# Designing a nanobody against an Enterobacteriaceae hemagglutinin

This site on a hemagglutinin from Enterobacteriaceae poses a problem of mixed chemistry. Nonpolar side chains lie among amides, histidines and charges of both signs, so a binder must cover the greasy patches without burying polar groups that lack a partner.

Target sequence: MAKAGADIVKTETVFDSIKATQPAIPGTSIPKSFELNVNGQIVWVNPNATIHMGEYLTRNGLSHSTSEGSQAMLASLQSAFKDASSQGLKFNEKMQVGRWELVFSQRPTDPYPVLKHALYK

Starting nanobody, 117 residues: QVQLVESGGGLVQPGGSLRLSCAASRSIFSDDVVGWYRQAPGKERESVASHFSGGITAYADSVKGRFTISRDNAKNTVYLQMNSLKPEDTAVYYCTTQSAESPRKSWGQGTQVTVSS

Modelled complex:
Amino acid sequence: MAKAGADIVKTETVFDSIKATQPAIPGTSIPKSFELNVNGQIVWVNPNATIHMGEYLTRNGLSHSTSEGSQAMLASLQSAFKDASSQGLKFNEKMQVGRWELVFSQRPTDPYPVLKHALYK
Amino acid sequence: QVQLVESGGGLVQPGGSLRLSCAASRSIFSDDVVGWYRQAPGKERESVASHFSGGITAYADSVKGRFTISRDNAKNTVYLQMNSLKPEDTAVYYCTTQSAESPRKSWGQGTQVTVSS
């Protein structure tokens, strides 16, 4: 299994870019939903996106009470979101960004895009 | 705002089964997350089962293999099949929906399940 932990940083973490909107997935430090802020660009990551991240960590033995696996996964997502934003987000269709398969949406009344699917392959 | 009403609770012996139903007042979108929580006396409310888009499900470890969540979107109804019930499953069970587009979550009023020998 490729280590999502290549970018692990113990004291300054991707969690500083995250505002939880639900409690964490059991066995991880990944909130079931959260706002992710990258240089003022905000996306709401919904439970359909985060469920796959929890499954990945559990399957690979990274999900115990440690934040290291969760941080690595979220840091990888943060980088993918940054790249997707620089390309121009596509809505309601799959974007492949590195190892990530992403689907974004945004209704006219939504203040931010929603990441409604996020699968790390 | 969706209104949720649970039914199907009751008194059952250990080892028995119950099927809970949750009727929604309007259509639940296929991308919305539906789920069941429970709260036993003196304990915090805990997630029991969740049903995500694409048919993905998740369960609390204490109920895996015994409980099954399902949904019938044509009937605007969510189900929880509970088999091999144990006294520790005694709780008020709540149905929930979570919008795919915002952090808004709706809750039912709950239905009592009592498992007693």
């Amino acid at each position: 299994m490729a280590k999502a932990g290549a970018d692990i940083v113990k004291t300054e973490t991707v969690f500083d870019s995250i505002k939880a909107t639900q409690p964490a997935i059991p066995g991880t430090s990944i909130p079931k939903s959260f706002e992710l802020n990258v240089n003022g660009q905000i996306v709401w990551v919904n439970p359909n996106a985060t469920i796959h991240m929890g499954e990945y960590l559990t399957r690979n033995g990274l999900s115990h009470s440690t934040s290291e696996g969760s941080q690595a996964m979220l840091a990888s997502l943060q980088s993918a979101f940054k790249d997707a934003s620089s390309q121009g987000l596509k809505f309601n269709e799959k974007m492949q960004v590195g190892r990530w398969e992403l689907v974004f949406s945004q209704r006219p009344t939504d203040p931010y895009p929603v990441l409604k699917h996020a699968l790390y392959k | 705002q969706v209104q949720l009403v649970e039914s199907g609770g009751g008194l059952v012996q250990p080892g028995g089964s119950l099927r809970l139903s949750c009727a929604a007042s309007r259509s639940i979108f296929s991308d919305d997350v539906v789920g069941w929580y429970r709260q036993a006396p003196g304990k915090e409310r805990e997630s029991v089962a969740s049903h995500f888009s694409g048919g993905i499900t998740a369960y609390a470890d204490s109920v895996k293999g015994r409980f099954t969540i399902s949904r019938d979107n044509a009937k605007n109804t969510v189900y929880l099949q509970m088999n091999s019930l144990k006294p520790e499953d005694t709780a008020v069970y709540y149905c929930t929906t979570q919008s795919a587009e915002s952090p808004r979550k709706s809750w039912g009023q709950g239905t009592q399940v009592t498992v007693s020998s």

All structures and outcomes here were computed by a prediction model, and real binding may differ. Numbering runs sequentially along each chain, not by an antibody scheme.

Each round changed the working design, meaning the best binder up to that point. Changes are always in the binder, and the residues they touch belong to the target.

## Round 1: S99D+A100K

In CDR3, Ser99 grazed the target's Trp44, and the backbone of Ala100 hydrogen-bonded to Asn46. The S99D+A100K variant was predicted to bind far more weakly than the working design. It had no reliable placement on the target. Two new charges may have been hard to accommodate so near a backbone contact, but their effects could not be separated.

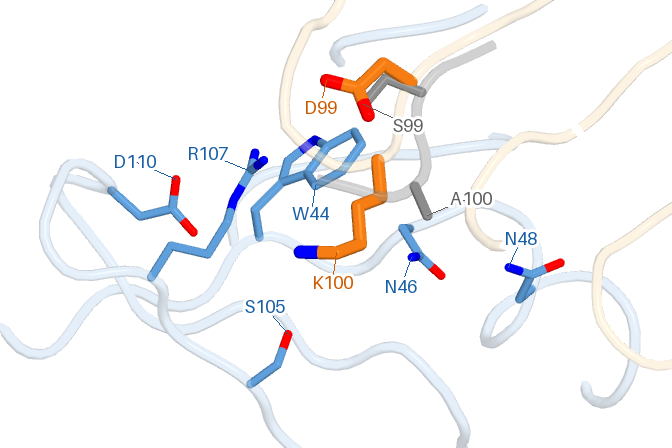
S99D+A100K laid onto the earlier pose near target Trp44 and Asn46, with old side chains gray, new ones orange and target residues blue. Dashes in these pictures mark polar contacts in a single prediction; the discussion ignores those that don't recur across predictions.

## Round 2: I56Q+P103F

Ile56 in CDR2 lightly touched Ile51, His52 and Glu55, while Pro103 in CDR3 rested against Trp44. What I56Q+P103F did was reduce predicted binding sharply, leaving the binder's position uncertain. Proline restrains a loop as well as offering a nonpolar ring, so its loss may have loosened CDR3. The polar Gln56 could also have contributed.

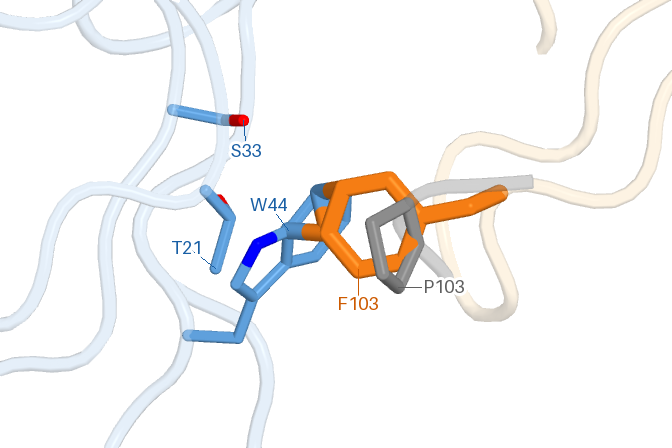
P103F beside target Thr21, Ser33 and Trp44.

## Round 3: F52W

Phe52 in CDR2 lay against Pro47 and Ile51, a nonpolar patch on a target helix. The F52W variant lost much of its predicted affinity, and no trustworthy complex emerged. Tryptophan is also aromatic, so the likely difficulty was fitting its larger ring system into the same space.

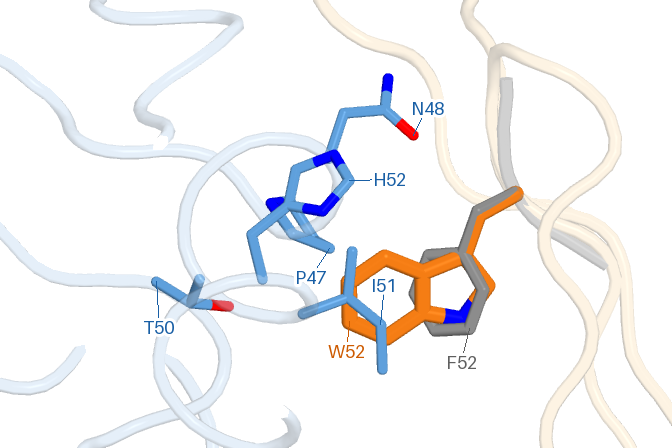
F52W laid onto the earlier pose beside target Pro47 and Ile51.

## Round 4: Q98V+A100Y

Gln98 in CDR3 hydrogen-bonded to Gln22 and leaned on Pro47, and Ala100 made its backbone bond to Asn46. Predicted binding after Q98V+A100Y was far worse than that of the working design, with no settled orientation. Valine cannot replace an amide's hydrogen bond, and tyrosine may have crowded the loop. Either could explain the loss.

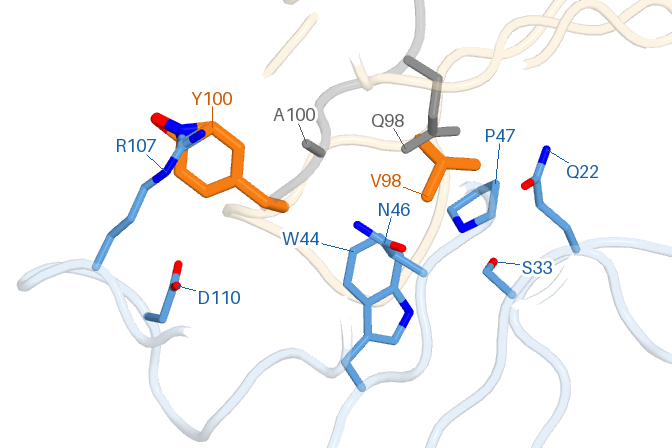
Q98V+A100Y near target Gln22, Asn46 and Pro47.

## Round 5: D31T+F52L

Asp31 in CDR1 formed a salt bridge with Lys116 and a backbone hydrogen bond to Asn48, while Phe52 covered Pro47 and Ile51. D31T+F52L pushed predicted binding steeply downward, and the model could not place the variant with confidence. A charge pair and an aromatic ring had gone together, so this round alone could not apportion the cost.

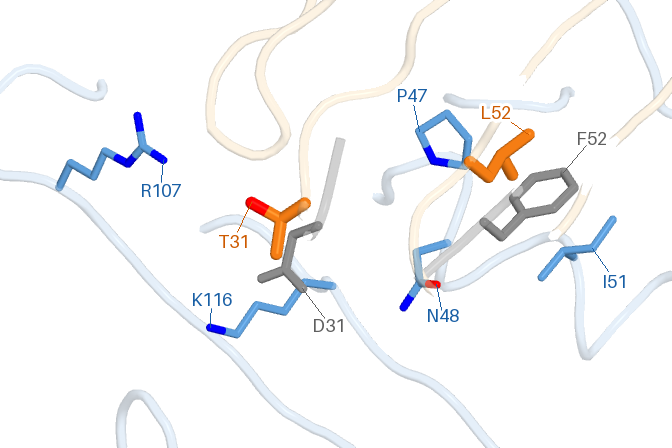
D31T+F52L near target Pro47, Ile51 and Lys116.

## Round 6: Q98K

This change replaced only Gln98, the partner of the target's Gln22 and Pro47. Predicted affinity for Q98K showed a large decline from the working design, without a dependable binding geometry. Glutamine both donates and accepts hydrogen bonds, whereas lysine only donates and carries a charge. The neutral amide probably suited this spot better.

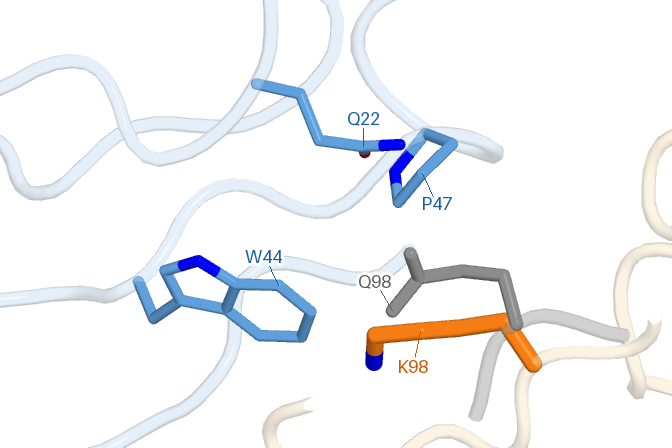
Q98K laid onto the earlier pose near target Gln22, Trp44 and Pro47.

## Round 7: F52R+S53L

Phe52 sat on Pro47 and Ile51, and its neighbor Ser53 hydrogen-bonded to Asn48 through both backbone and side chain. Against the working design, the F52R+S53L variant was predicted to bind much more weakly. No convincing complex formed. The pair plausibly reversed the local chemistry, putting a charge on the nonpolar patch and a hydrocarbon beside an amide.

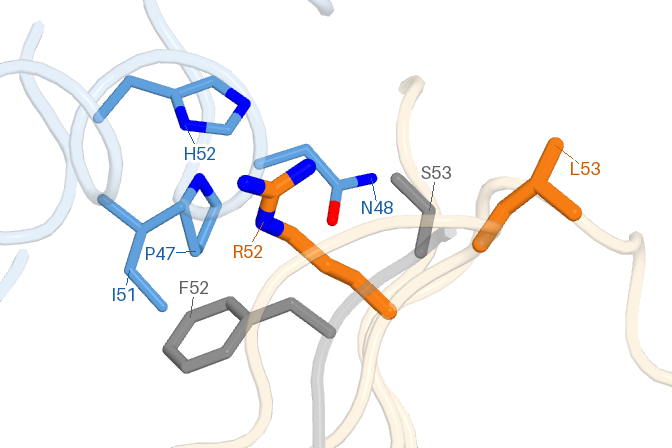
F52R+S53L near target Pro47, Asn48 and Ile51.

## Round 8: G54E+R104S

Neither Gly54 in CDR2 nor Arg104 in CDR3 touched the target steadily. What G54E+R104S did was boost predicted binding, and the variant became the working design.

Glu54 hydrogen-bonded to His52 and His117, while Ser104 still made no lasting contact. A carboxylate is a good acceptor for histidine NH groups, making Glu54 the likelier contributor, although an indirect benefit from removing Arg104 remained possible.

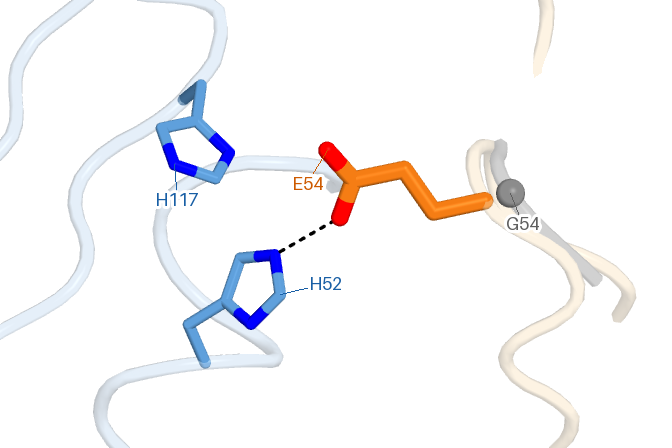
G54E beside target His52 and His117.

## Round 9: S53T+E54P

Ser53 held Asn48, and the new Glu54 reached both histidines. The S53T+E54P variant lost a great deal of predicted affinity and had no well-defined position. Proline removed the carboxylate and restricted the backbone, while threonine added a branch. Either change might have distorted the CDR2 turn.

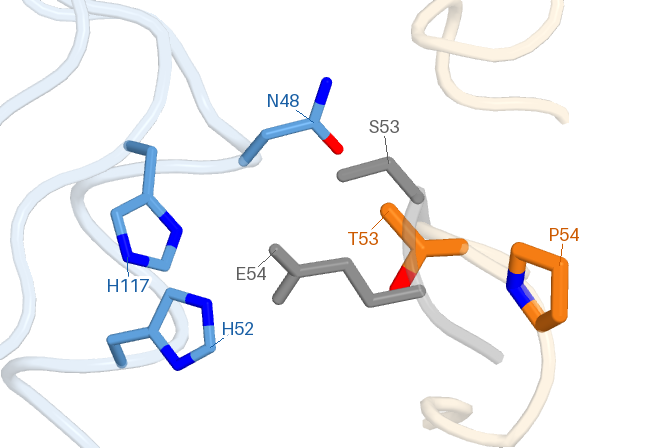
S53T+E54P laid onto the earlier pose near target Asn48, His52 and His117.

## Round 10: A100M+E101Q

Ala100 bonded to Asn46 through its backbone. Glu101 hydrogen-bonded to Ser105 and lay against Arg107, close to the like-charged Asp110. Predicted binding after A100M+E101Q was worse than that of the working design.

The binder adopted a different pose. Met100 made a backbone hydrogen bond to Tyr56 and touched Ala72, Met73 and Tyr120, while Gln101 met Arg99 and bonded to the backbone of Lys121. These contacts belonged to another arrangement and apparently did not compensate for leaving the original one.

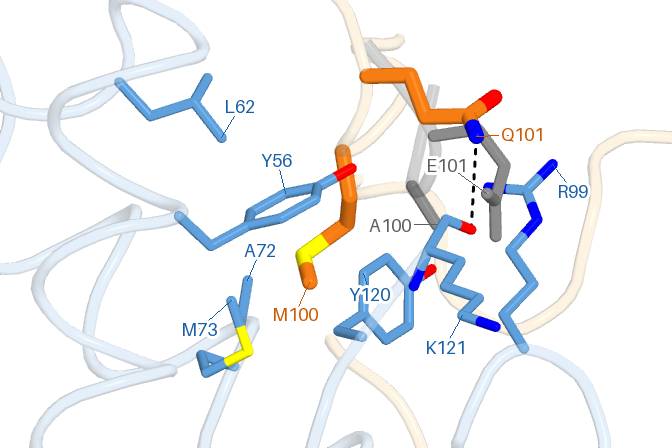
A100M+E101Q near target Tyr56, Met73, Arg99 and Tyr120, with the old binder laid onto the new pose.

## Round 11: V33S+S53D

Val33 in CDR1 pressed against Pro47, and Ser53 bonded to Asn48. V33S+S53D pushed predicted binding far downward, leaving the complex unresolved. Serine may have covered Pro47 poorly, but the new charge at position 53 was an equally untested explanation.

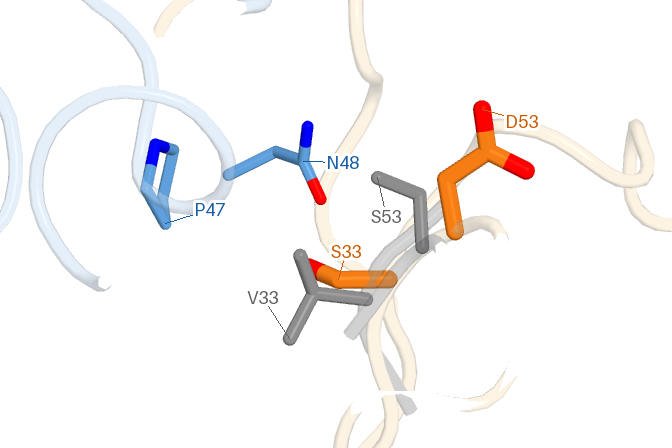
V33S+S53D near target Pro47 and Asn48.

## Round 12: E101M

Glu101 still contacted Ser105 and Arg107, with Asp110 nearby. For E101M, predicted affinity showed a steep decline, and no credible placement was found. Methionine removed any repulsion from Asp110, but it also gave up the polar tip that engaged Ser105. A flexible nonpolar chain seemed insufficient here.

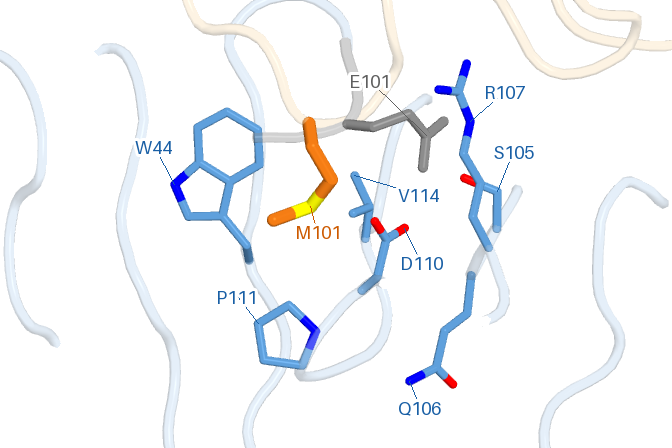
E101M among target Ser105, Arg107, Asp110 and Val114.

## Round 13: F52L

This time the ring lying on Pro47 and Ile51 was replaced alone. The F52L variant was predicted to bind far more weakly than the working design and could not be positioned reliably. Leucine is nonpolar, but smaller and not flat. Together with the tryptophan result, this suggested a need for phenylalanine's particular size and shape.

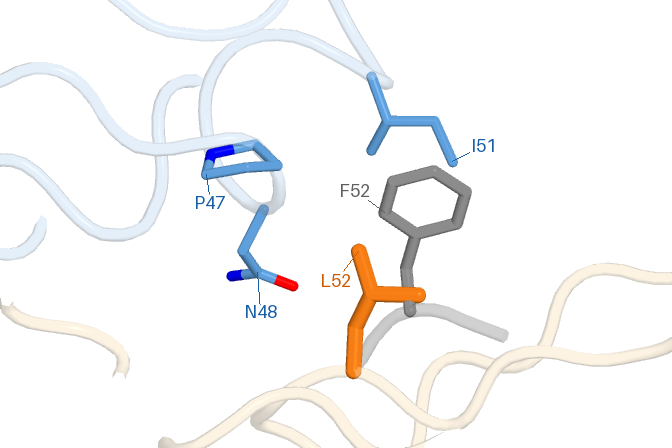
F52L beside target Pro47, Asn48 and Ile51.

## Round 14: F29R+S53D

Phe29 in CDR1 had no steady target contact, and Ser53 made its hydrogen bonds to Asn48. What F29R+S53D did was raise predicted binding, so both changes were carried forward.

Arg29 lay against Arg107 despite their like charges. Asp53 kept the backbone bond to Asn48 and rested against it, but the side-chain bond disappeared, as did the binder's Asp31 salt bridge to Lys116. Arginines can stack, yet these contacts did not clearly explain the gain. Since Asp53 was acceptable here, Ser33 became the stronger suspect in round 11.

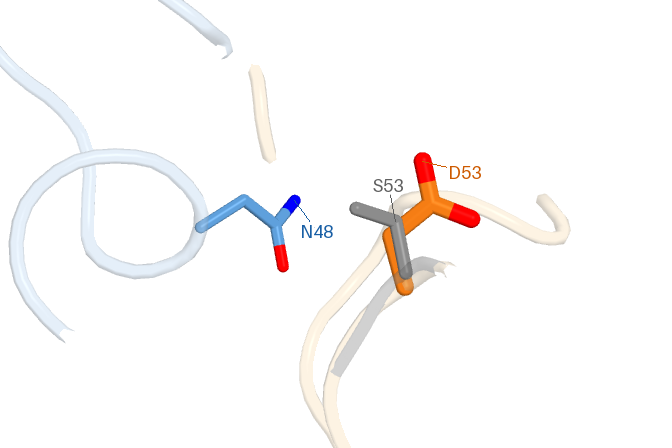
S53D beside target Asn48.

## Round 15: D31Y+E101G

Asp31 now made only its backbone bond to Asn48, while Glu101 formed a salt bridge with Arg107 near Asp110. The D31Y+E101G variant lost predicted affinity by a wide margin.

Tyr31 lay on Lys116 and His117 without the backbone bond, and Gly101 only brushed Trp44 and Arg107. Elsewhere, the binder's Val33 reached Asn48, and Asp53 gained hydrogen bonds to Asn48 and His52. The lost backbone bond and the emptied position 101 probably outweighed these additions.

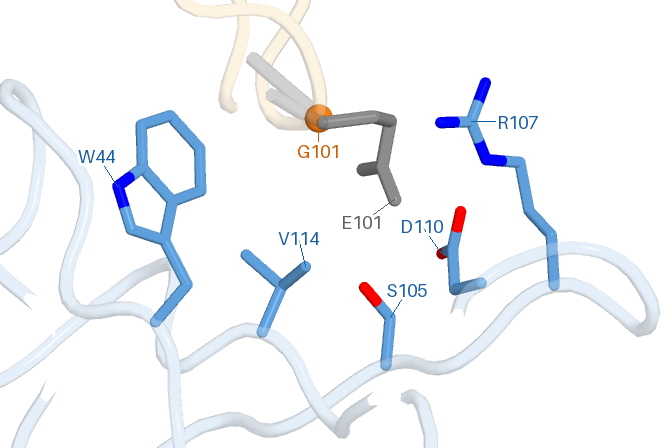
E101G near target Trp44, Ser105 and Arg107.

## Round 16: D53N+E101D

Asp53 rested on Asn48 with a backbone bond, and Glu101 paired with Arg107. Predicted binding after D53N+E101D was about on par with that of the working design, which was retained.

Asn53 made the same contacts as aspartate, and Asp101 kept the salt bridge while no longer approaching Asp110. Unless opposing effects canceled, position 53 did not need a charge and position 101 tolerated a shorter acid.

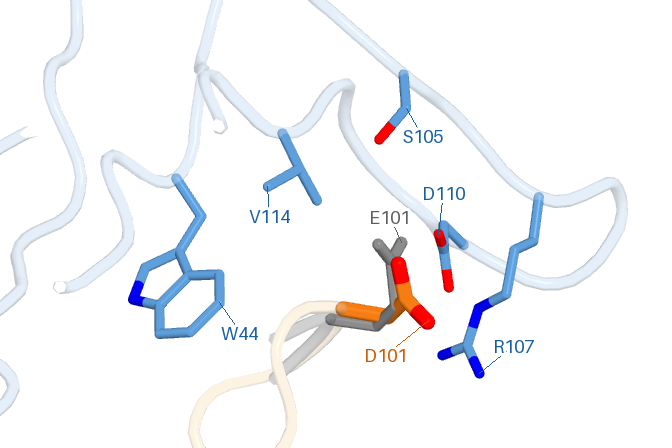
E101D near target Ser105, Arg107 and Asp110.

## Round 17: R29Y+E54T

Arg29 lay against Arg107, and Glu54 by now only grazed His52 and His117. R29Y+E54T pushed predicted binding a long way downward.

Tyr29 just reached Arg107 and Thr54 only brushed His52, although the binder's Asp53 gained a hydrogen bond to Asn48. Both long, charged side chains were gone, but such modest contact changes did not readily account for so large a drop.

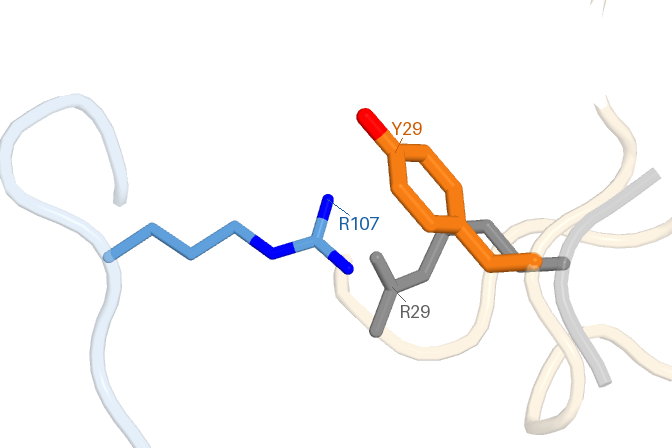
R29Y beside target Arg107.

## Round 18: E101Y

Glu101 formed its salt bridge with Arg107 while sitting close to Asp110. Predicted affinity for E101Y showed an improvement over the working design, and the change was kept.

Tyr101 hydrogen-bonded to Ser105 and lay across Ser105, Arg107 and Val114. Tyrosine probably succeeded by combining a broad ring with a polar tip, neither of which methionine offered, while avoiding a negative charge near Asp110. The salt bridge to Arg107 thus appeared replaceable.

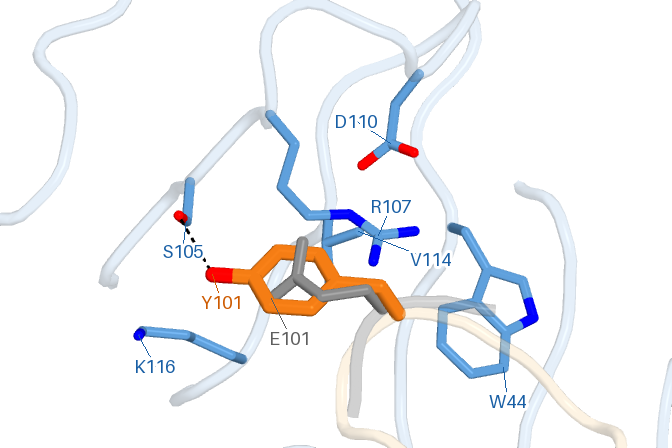
E101Y among target Ser105, Arg107, Asp110 and Val114.

## The resulting design

The best design overall came from round 18 and carried F29R+S53D+G54E+E101Y+R104S. It was predicted to bind far better than the starting nanobody, with a confidently modeled interface in which the binder's Asp31 again paired with Lys116.

Final sequence: QVQLVESGGGLVQPGGSLRLSCAASRSIRSDDVVGWYRQAPGKERESVASHFDEGITAYADSVKGRFTISRDNAKNTVYLQMNSLKPEDTAVYYCTTQSAYSPSKSWGQGTQVTVSS

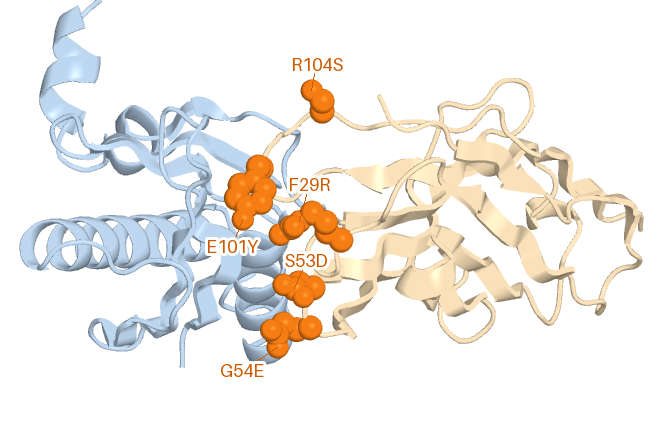
The whole final complex, with the target pale blue, the binder pale orange and side chains that differ from the start as orange spheres.

## What this target wants from a binder

The predictions favored nonpolar cover for the target's Pro47 and Ile51, supplied by the binder's Phe52 with Val33 and Ile56. At position 52, both leucine and tryptophan fared badly. They also favored the neutral amide of Gln98 facing Gln22, and tyrosine at position 101 over Ser105, Arg107 and Val114. An acid was workable at 101, but methionine was not.

Around these, the favored designs kept backbone hydrogen bonds from Asp31 and position 53 to the target's Asn48, and from Ala100 to Asn46, with Pro103 against Thr21 and Trp44. Serine, aspartate and asparagine were all workable at 53. Arg29, Glu54 and Ser104 arrived in favorable pairs, but their individual worth remained uncertain.

The predictions argued against resizing Phe52 or putting lysine at 98. More tentatively, because these were tested only in pairs, they disfavored enlarging Ala100, putting proline at 54, and replacing Asp31, Val33 or Pro103.